# Side-chain swaps in an antibody Fv against an Apple domain-containing protein

The starting design was an antibody Fv modelled with loops from both chains against an Apple domain-containing protein from Araneoidea. Every structure and outcome here was computed, and none was measured.

Target sequence: MEECLAYNYKQENGTCQLMPTADLSKAEPDEEFQIIRKKITCIDQPCMHGGTCHDEPTSVNDFRGYKCTCPCGRCGPNCNKLHFGQVENACIYLFNAGYQKVKSQQECMSFCWDTQGCRSADYINSQGACWLNSVTGDEEPLTMDCDKWYPGVAYLFFNCTCDA

Starting design: VH: EVQLQQSGGELAKPGASVKMSCKSSGYTFTTYNMHWAKQAAGAGLEWIGYIIPKFGSDAYNAAFKGKATLAADKSSSTAYMAAAALTSEDSAVYYCARQDNTPLAYWGQGTTLTVSS VL: DVLMTQAPLTLPVSLGDQASISCRSSQALVDFYGHIPFEWYLQKPGQSPALLIYKVSERFSGVPDRFSGSGSGTDFTLKISRVEAEDLGVYYCFQDAADDITFGGGTKLEIK

Here is the predicted structure of the unmutated complex.
């Protein structure tokens, strides 16, 4: 954690006095000191994975002076959480953007996120296989019943809606 | 240019342990999985396992479970294979190979391990 | 376990001959829309293995068109239409259809 989230600053000699909390609602004026709360703002570029940052004046109980609007597939206050859904037993034909051995759906979609051109994936649990797709089910109809060829297959897609 | 540079040959006594390395260059280390294979003198290739450097996840051939341990160091772009409780049957050339989508497209030069008996 | 059985173990040929190497798997390899993770590798004397063919029939970059791969299910074949001296070595098949990843036992191509 940052060492000096809020401090008393004395301009005259540059003294920084650490405060035990960033809650400024109980602060009292002091002629020799100014209370300076260090907030993380959009100039610090806190939104990850292409999230859009918006500066927000916040209550004194929040160290975030910003809010992120995350792209499809990312959630969390800094867009760091991968967010995806599945359709069991479904897959997409002939739009392969790559292949990776993985140990989980999470690993599969992390590879998809980091692979240029990947829009979705087919994960075959029985093989530990992650087949990356250049399209989504919105663009090409899913093939249902893919589990008759690929036991444990699931179509994975980036979820554009984070849980509020 | 993709290169996999393996560590130098090893001489070991029975019961010892060894750790060999495979240093990657010319690509982003975490983008591809790294496989390991064994080739004893006069024998064919035998798959050992793979490591997923992005996550540190691994998988092993059942025959090497408990014998081999795979690791990856992202900061040095280096994959490692360790082998314990060595016997003369562990004497072999060991290869690392990068998996490009499906195939093992790039191979290291091999590390020769000789276990004296 | 998926066993990969190659035949023949040793294949003596004259330069210019056709050569055919087979690989059989103990169970059918899964075809994900023409993407069977099945390869052929060549290990020339004193060298590391090198990729020749992937996805059953796709030649890797720089591999001459005299090499061709075919097959499906359990039966796979590598053909060399006109053997050259540089083709000497041991050929391995390989599958990665499950966590049970395996090489074939090898086929040594000899010129004579």
């Amino acid at each position: 954690m940052e060492e000096c989230l809020a401090y008393n600053y004395k301009q005259e000699n540059g003294t920084c006095q650490l405060m035990p909390t960033a809650d400024l609602s109980k602060a009292e004026p002091d002629e020799e000191f100014q209370i300076i709360r260090k907030k993380i703002t959009c100039i610090d570029q806190p939104c990850m994975h292409g999230g859009t940052c918006h500066d927000e004046p916040t209550s004194v109980n929040d160290f975030r002076g910003y809010k992120c609007t995350c792209p499809c597939g990312r959630c969390g206050p800094n867009c760091n959480k991968l967010h995806f859904g599945q359709v069991e037993n479904a897959c997409i034909y002939l739009f392969n953007a790559g292949y990776q051995k993985v140990k989980s759906q999470q690993e599969c979609m992390s590879f998809c996120w980091d692979t240029q051109g990947c829009r979705s994936a087919d994960y075959i649990n029985s093989q530990g296989a992650c087949w990356l797709n250049s399209v989504t089910g919105d663009e090409e109809p899913l093939t249902m019943d893919c589990d008759k060829w690929y036991p444990g297959v699931a179509y994975l897609f980036f979820n554009c809606t984070c849980d509020a | 240019e993709v290169q996999l540079q393996q560590s130098g040959g090893e001489l070991a006594k029975p019961g010892a342990s060894v750790k060999m390395s495979c240093k990657s260059s010319g690509y982003t280390f975490t983008t591809y999985n790294m496989h390991w294979a064994k080739q004893a003198a006069g024998a064919g290739l035998e798959w050992i396992g793979y490591i997923i450097p992005k996550f540190g996840s691994d998988a092993y051939n059942a025959a090497f479970k408990g014998k081999a341990t795979l690791a990856a160091d992202k900061s040095s772009s280096t994959a490692y294979m360790a082998a314990a409780a060595l016997t003369s049957e562990d004497s072999a050339v060991y290869y690392c190979a990068r998996q490009d989508n499906t195939p093992l497209a790039y191979w290291g030069q091999g590390t020769t391990l000789t276990v004296s008996s | 376990d998926v066993l990969m059985t190659q035949a023949p173990l040793t294949l003596p040929v004259s330069l210019g001959d056709q050569a055919s190497i087979s690989c059989r798997s103990s169970q059918a390899l899964v075809d994900f829309y023409g993407h069977i993770p099945f390869e052929w590798y060549l290990q020339k004397p004193g060298q590391s293995p090198a990729l020749l063919i992937y996805k059953v029939s796709e030649r890797f970059s720089g591999v001459p068109d005299r090499f061709s791969g075919s097959g499906s299910g359990t039966d796979f074949t590598l053909k060399i239409s006109r053997v050259e001296a540089e083709d000497l070595g041991v050929y391995y098949c390989f599958q990665d259809a499950a966590d049970d990843i395996t090489f074939g036992g090898g086929t040594k191509l000899e010129i004579k």

Numbering runs sequentially along each chain, without an antibody scheme. Binder residues carry VH or VL, and unprefixed residues are the target's.

VH lay along the target's Y99 to K103 stretch, and its CDR-H2 reached a helix bearing E107, S110, F111 and D114. In VL, CDR-L1 sat on an aromatic patch of Y93, W131 and Y150, while CDR-L3 met K101 and Q127. Each variant was made from, and compared with, the best design so far, called the template.

## VH N to R at position 33

I'd call this swap a predicted loser for binding, by a wide margin. VH N33 had hydrogen-bonded to the backbone of K101, and with arginine the Fv could not be placed reliably. A long cationic side chain may have been hard to fit so near the target's backbone.

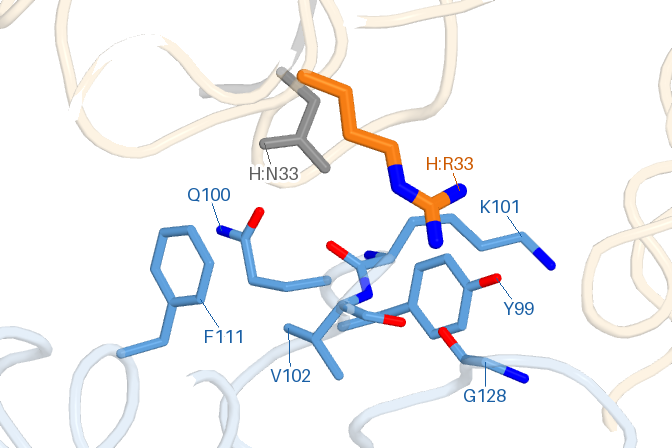
VH N to R at position 33 is overlaid on the template's pose near Q100, K101 and V102, with the old side chain gray, the new one orange and target residues blue. Dashes in these pictures mark polar contacts in a single prediction; a bond that most other predictions lack is treated as absent in the text.

## VH S to G at position 57 and VL D to M at position 96

Swapping in this pair left the Fv a much weaker predicted binder. VH S57 had rested against K103 and hydrogen-bonded to E107, while VL D96 had formed a salt bridge with K101. No dependable pose emerged. Glycine lacks the hydroxyl and methionine the charge, so either loss could have been responsible.

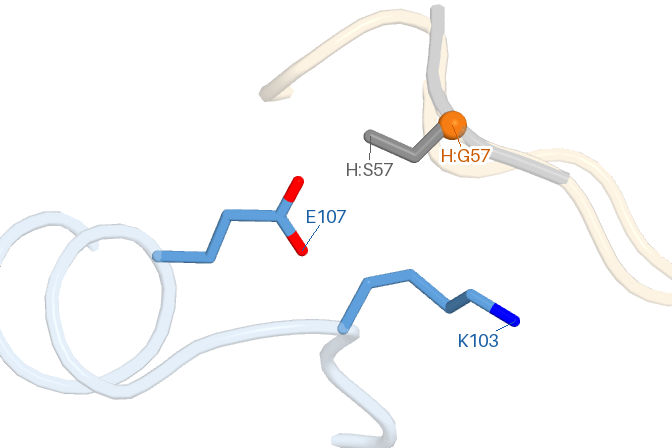
VH S to G at position 57 is overlaid on the template's pose beside K103 and E107.

## VH T to I at position 30 and VL Y to M at position 33

Following these swaps, the modelled complex showed impaired binding. VH position 30 only grazed F111 with either residue. VL M33 kept the tyrosine's contacts with I92 and Y93 and added N96 and D122, so the contacts did not explain the decline.

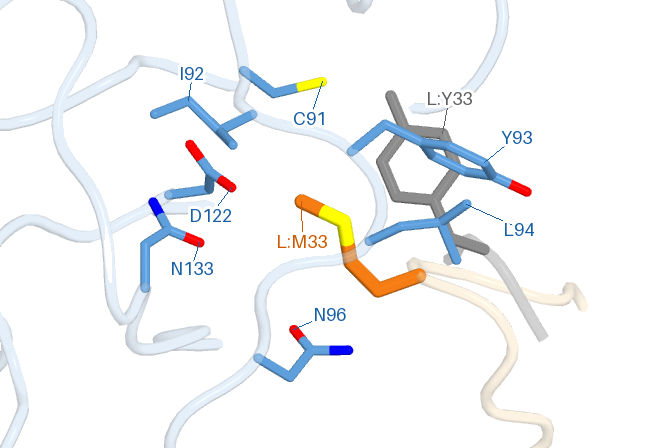
VL Y to M at position 33 is shown with I92, Y93, N96 and D122.

## VH N to R at position 101

This substitution sharply reduced predicted affinity. VH N101, in CDR-H3, had hydrogen-bonded to the backbone of Y99, whereas the arginine variant had no trustworthy placement. A short amide pairs well with exposed strand backbone, and arginine probably overreached.

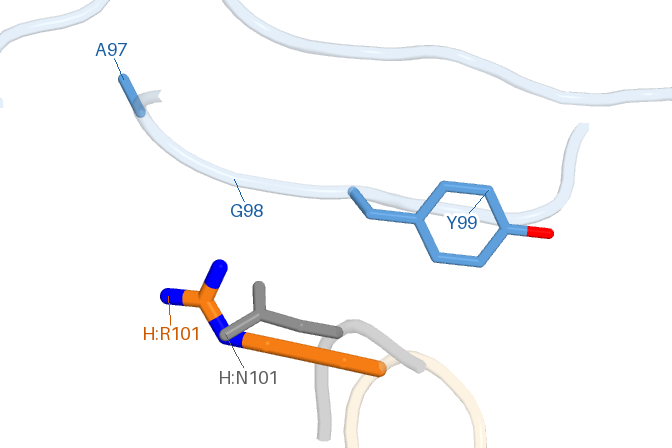
VH N to R at position 101 is shown beside A97, G98 and Y99.

## VL F to I at position 32 and VL Y to F at position 33

When these swaps were applied, predicted binding went up, and the variant became the template. VL F32 had packed against D122, I124, W131 and Y150, of which isoleucine kept W131 and Y150. VL F33 took over that whole surface, along with the backbone hydrogen bond to Y150. It also kept Y93 and exchanged I92 for C91, while VL V30 lost contact with Y150.

Without its hydroxyl, the ring may have settled more readily into space freed by its smaller neighbour. Neither swap was tested alone.

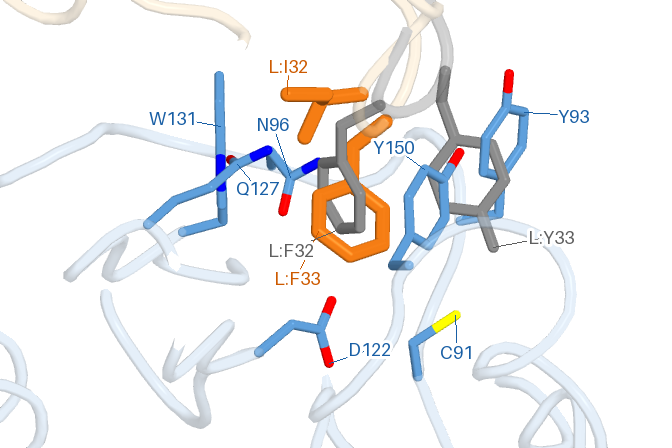
VL F to I at position 32 and Y to F at position 33 are shown among Y93, D122, W131 and Y150.

## VH S to A at position 57

For this binder, alanine here greatly hindered predicted binding. The serine had touched K103 and hydrogen-bonded to E107, and without it the pose became uncertain. Since only a hydroxyl was removed, the bond to E107 was probably important.

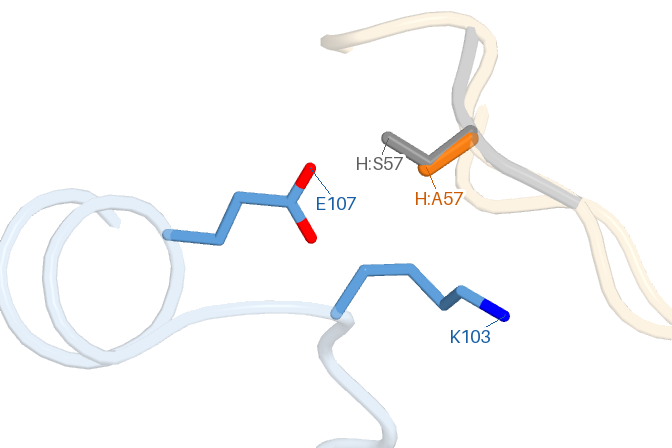
VH S to A at position 57 is overlaid on the template's pose near K103 and E107.

## VH F to L at position 55

I'd call leucine here a heavy loser for predicted binding. VH F55 had lain across E107, S110 and F111, and the variant found no convincing fit. Leucine is also hydrophobic, which suggested that the helix favored the breadth of a flat ring.

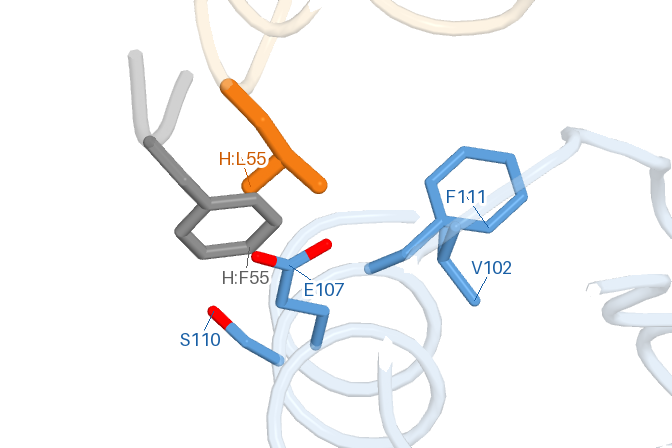
VH F to L at position 55 is shown against V102, E107, S110 and F111.

## VH Y to D at position 50 and VL I to V at position 32

Swapping in these residues left a far weaker predicted binder, with no reliable pose. VH Y50 had packed against K101, and VL I32 against W131 and Y150. Both swaps removed nonpolar surface, and offering the lysine an opposite charge apparently did not compensate.

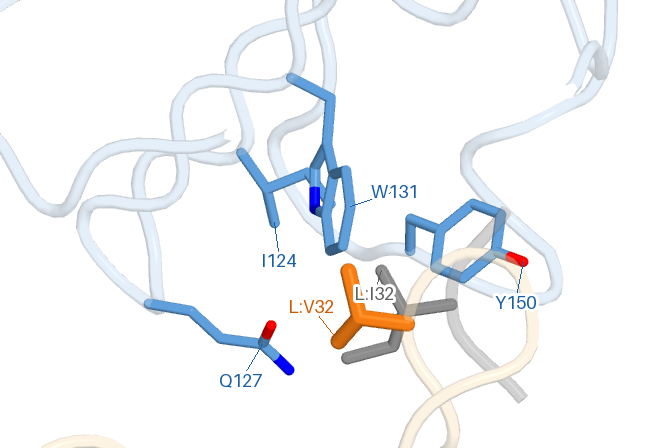
VL I to V at position 32 is shown with I124, Q127, W131 and Y150.

## VH Y to S at position 50 and VL A to L at position 97

Following this pair, the complex showed severely impaired predicted binding and no settled arrangement. Serine removed the VH ring beside K101, while leucine added bulk where the backbone of VL A97 had hydrogen-bonded to Q127. Loss of the ring was again a suspect, though not isolated.

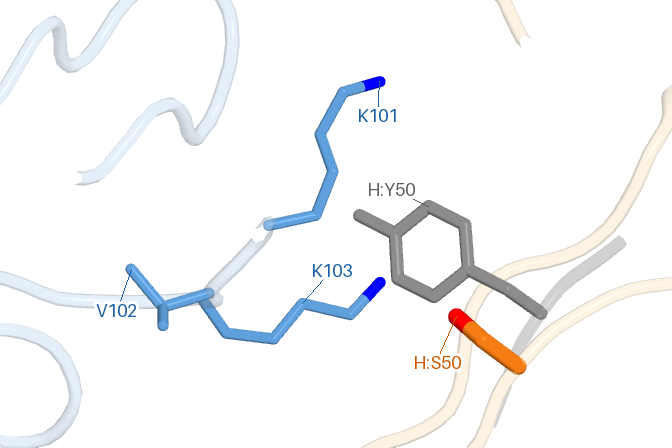
VH Y to S at position 50 is shown beside K101, V102 and K103.

## VH N to W at position 33 and VH S to Y at position 57

These substitutions greatly reduced predicted affinity and left the Fv's placement unresolved. Small polar residues, hydrogen-bonded to the K101 backbone and to E107 respectively, gave way to large aromatics. Crowding at either site was plausible, as was loss of the E107 bond.

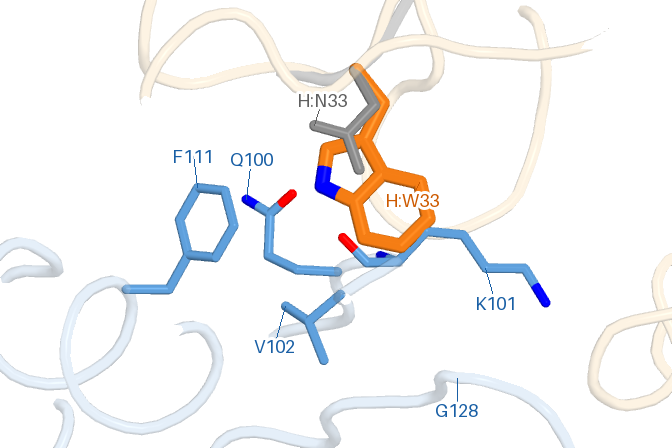
VH N to W at position 33 is overlaid on the template's pose near Q100, K101, V102 and F111.

## VH Y to F at position 50 and VH D to Y at position 58

With these swaps applied, predicted binding went down steeply, and no credible pose remained. VH Y50 had leaned on K101, and the backbone of VH D58 had hydrogen-bonded to K103. The ring survived this time, so the cost may have come from its missing hydroxyl, or from replacing an acid near K103 with a bulky neutral residue.

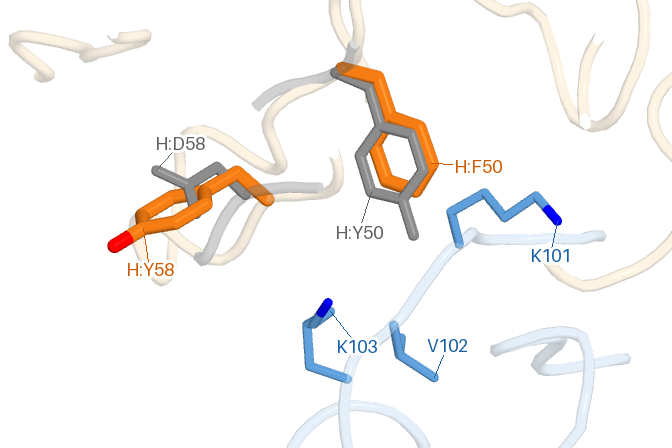
VH Y to F at position 50 and D to Y at position 58 are overlaid on the template's pose beside K101, V102 and K103.

## VH K to S at position 54

For this Fv, serine here strongly hindered predicted binding. VH K54 had packed against S110 and F111 and formed a salt bridge with D114, whereas the variant could not be positioned with confidence. Serine presumably lacked both the reach and the charge for that role.

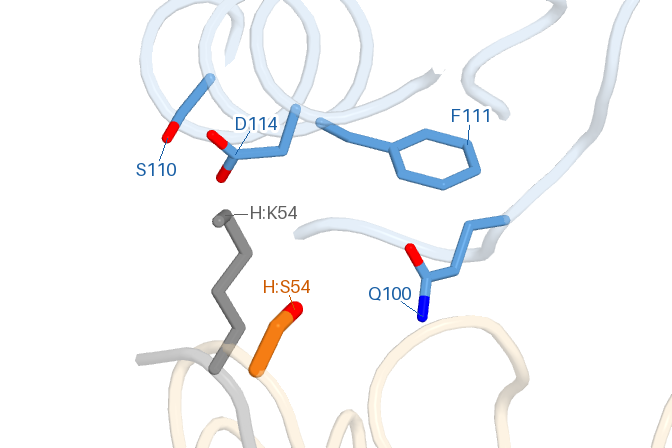
VH K to S at position 54 is shown with Q100, S110, F111 and D114.

## VL P to L at position 37

I'd call this swap a predicted winner for binding, and it joined the template. VL P37 had made no steady target contact, but leucine reached Y99 and W131. Extending the nonpolar contact onto these rings apparently outweighed the loss of the backbone hydrogen bond from VL A97 to Q127.

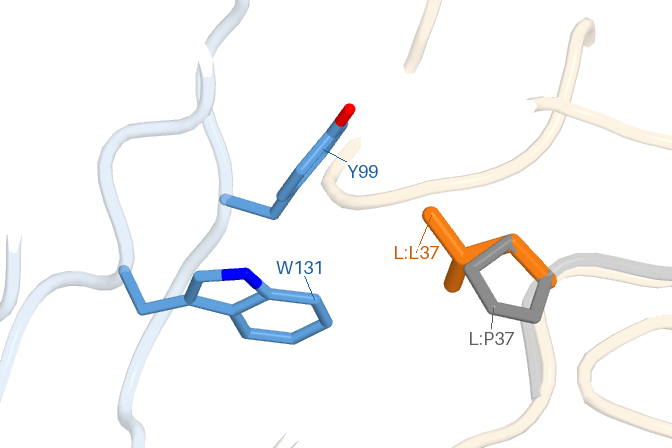
VL P to L at position 37 is shown beside Y99 and W131.

## VH K to E at position 54 and VL G to D at position 34

Swapping in these acids left the Fv a much weaker predicted binder. VH E54 put a negative charge close to D114, turning a salt bridge into a likely repulsion. VL G34 had made a backbone hydrogen bond to Y93, which aspartate merely brushed. Both changes could have contributed.

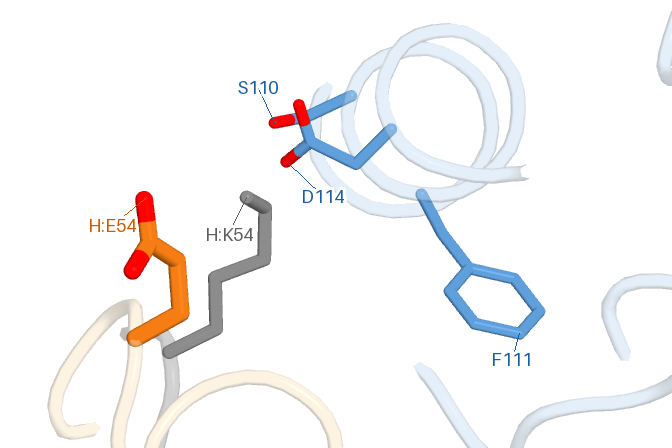
VH K to E at position 54 is shown with S110, F111 and D114.

## VL I to T at position 32

Following this swap, predicted binding was essentially unchanged, and the template kept isoleucine. VL I32 had touched Q127, W131 and Y150, while threonine retained only W131. VL D31 lost its backbone hydrogen bond to Y150, but VH H35 gained contact with K101, perhaps offsetting the losses. This tolerance hinted that valine here had been the lesser problem in its earlier pairing.

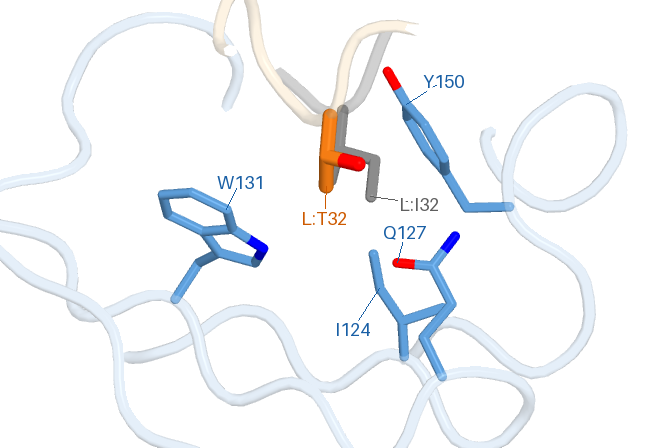
VL I to T at position 32 is shown among I124, Q127, W131 and Y150.

## VH N to S at position 33 and VL A to W at position 97

These substitutions enhanced predicted affinity, and both entered the template. VH S33 gave up the asparagine's hydrogen bond and only skimmed K101. VL W97 packed against Q127, where alanine had no longer held a steady contact. Elsewhere, VH Y50 gained packing and a hydrogen bond with K103, and VH I52 reached K101. The smaller serine may have let CDR-H2 settle closer, but the credit belonged to the pair.

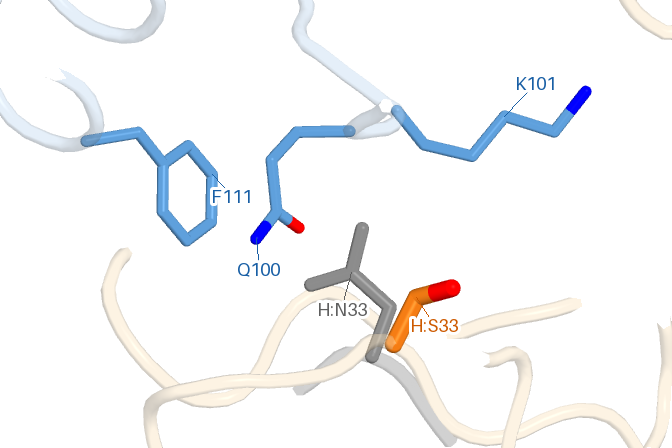
VH N to S at position 33 is shown near Q100, K101 and F111.

## The final design

That last variant was the best overall, with a confidently modelled interface and far better predicted binding than the start. It carried VH S33 together with VL I32, F33, L37 and W97.

Final design: VH: EVQLQQSGGELAKPGASVKMSCKSSGYTFTTYSMHWAKQAAGAGLEWIGYIIPKFGSDAYNAAFKGKATLAADKSSSTAYMAAAALTSEDSAVYYCARQDNTPLAYWGQGTTLTVSS VL: DVLMTQAPLTLPVSLGDQASISCRSSQALVDIFGHILFEWYLQKPGQSPALLIYKVSERFSGVPDRFSGSGSGTDFTLKISRVEAEDLGVYYCFQDWADDITFGGGTKLEIK

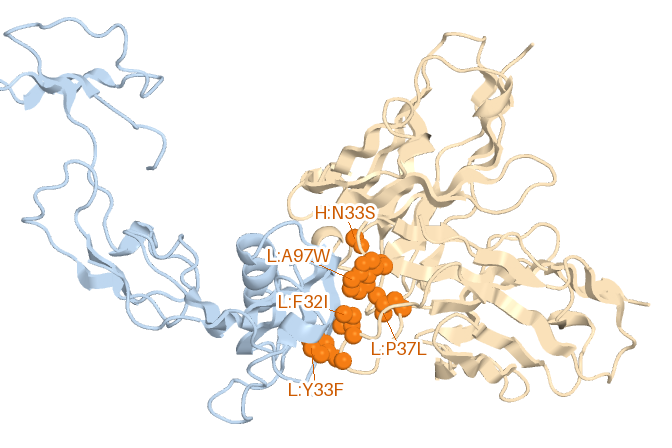
The whole final complex is shown with the target pale blue, the binder pale orange and side chains that differ from the start as orange spheres.

## What this target wanted from a binder

Against the helix, the predictions favored the original CDR-H2 chemistry: a long positive side chain at VH 54 for D114, an aromatic ring at VH 55 for F111, and a small hydroxyl at VH 57 for E107. Along the Y99 to K103 stretch, they favored a short amide at VH 101. The best model also met the target's lysines with VH Y50, VL D96 and VL D99, although none of these was tested alone.

On the aromatic patch, the predictions favored hydrophobic CDR-L1 residues: leucine at VL 37, and phenylalanine at VL 33 beside a smaller residue at VL 32, where isoleucine and threonine served about equally. Serine at VH 33 and tryptophan at VL 97 were favored together.

The predictions argued against arginine at VH 33 or VH 101 and against trimming the side chains at VH 54, 55 or 57. With less certainty, because the swaps came in pairs, they also discouraged replacing VH Y50 or placing an acid opposite D114.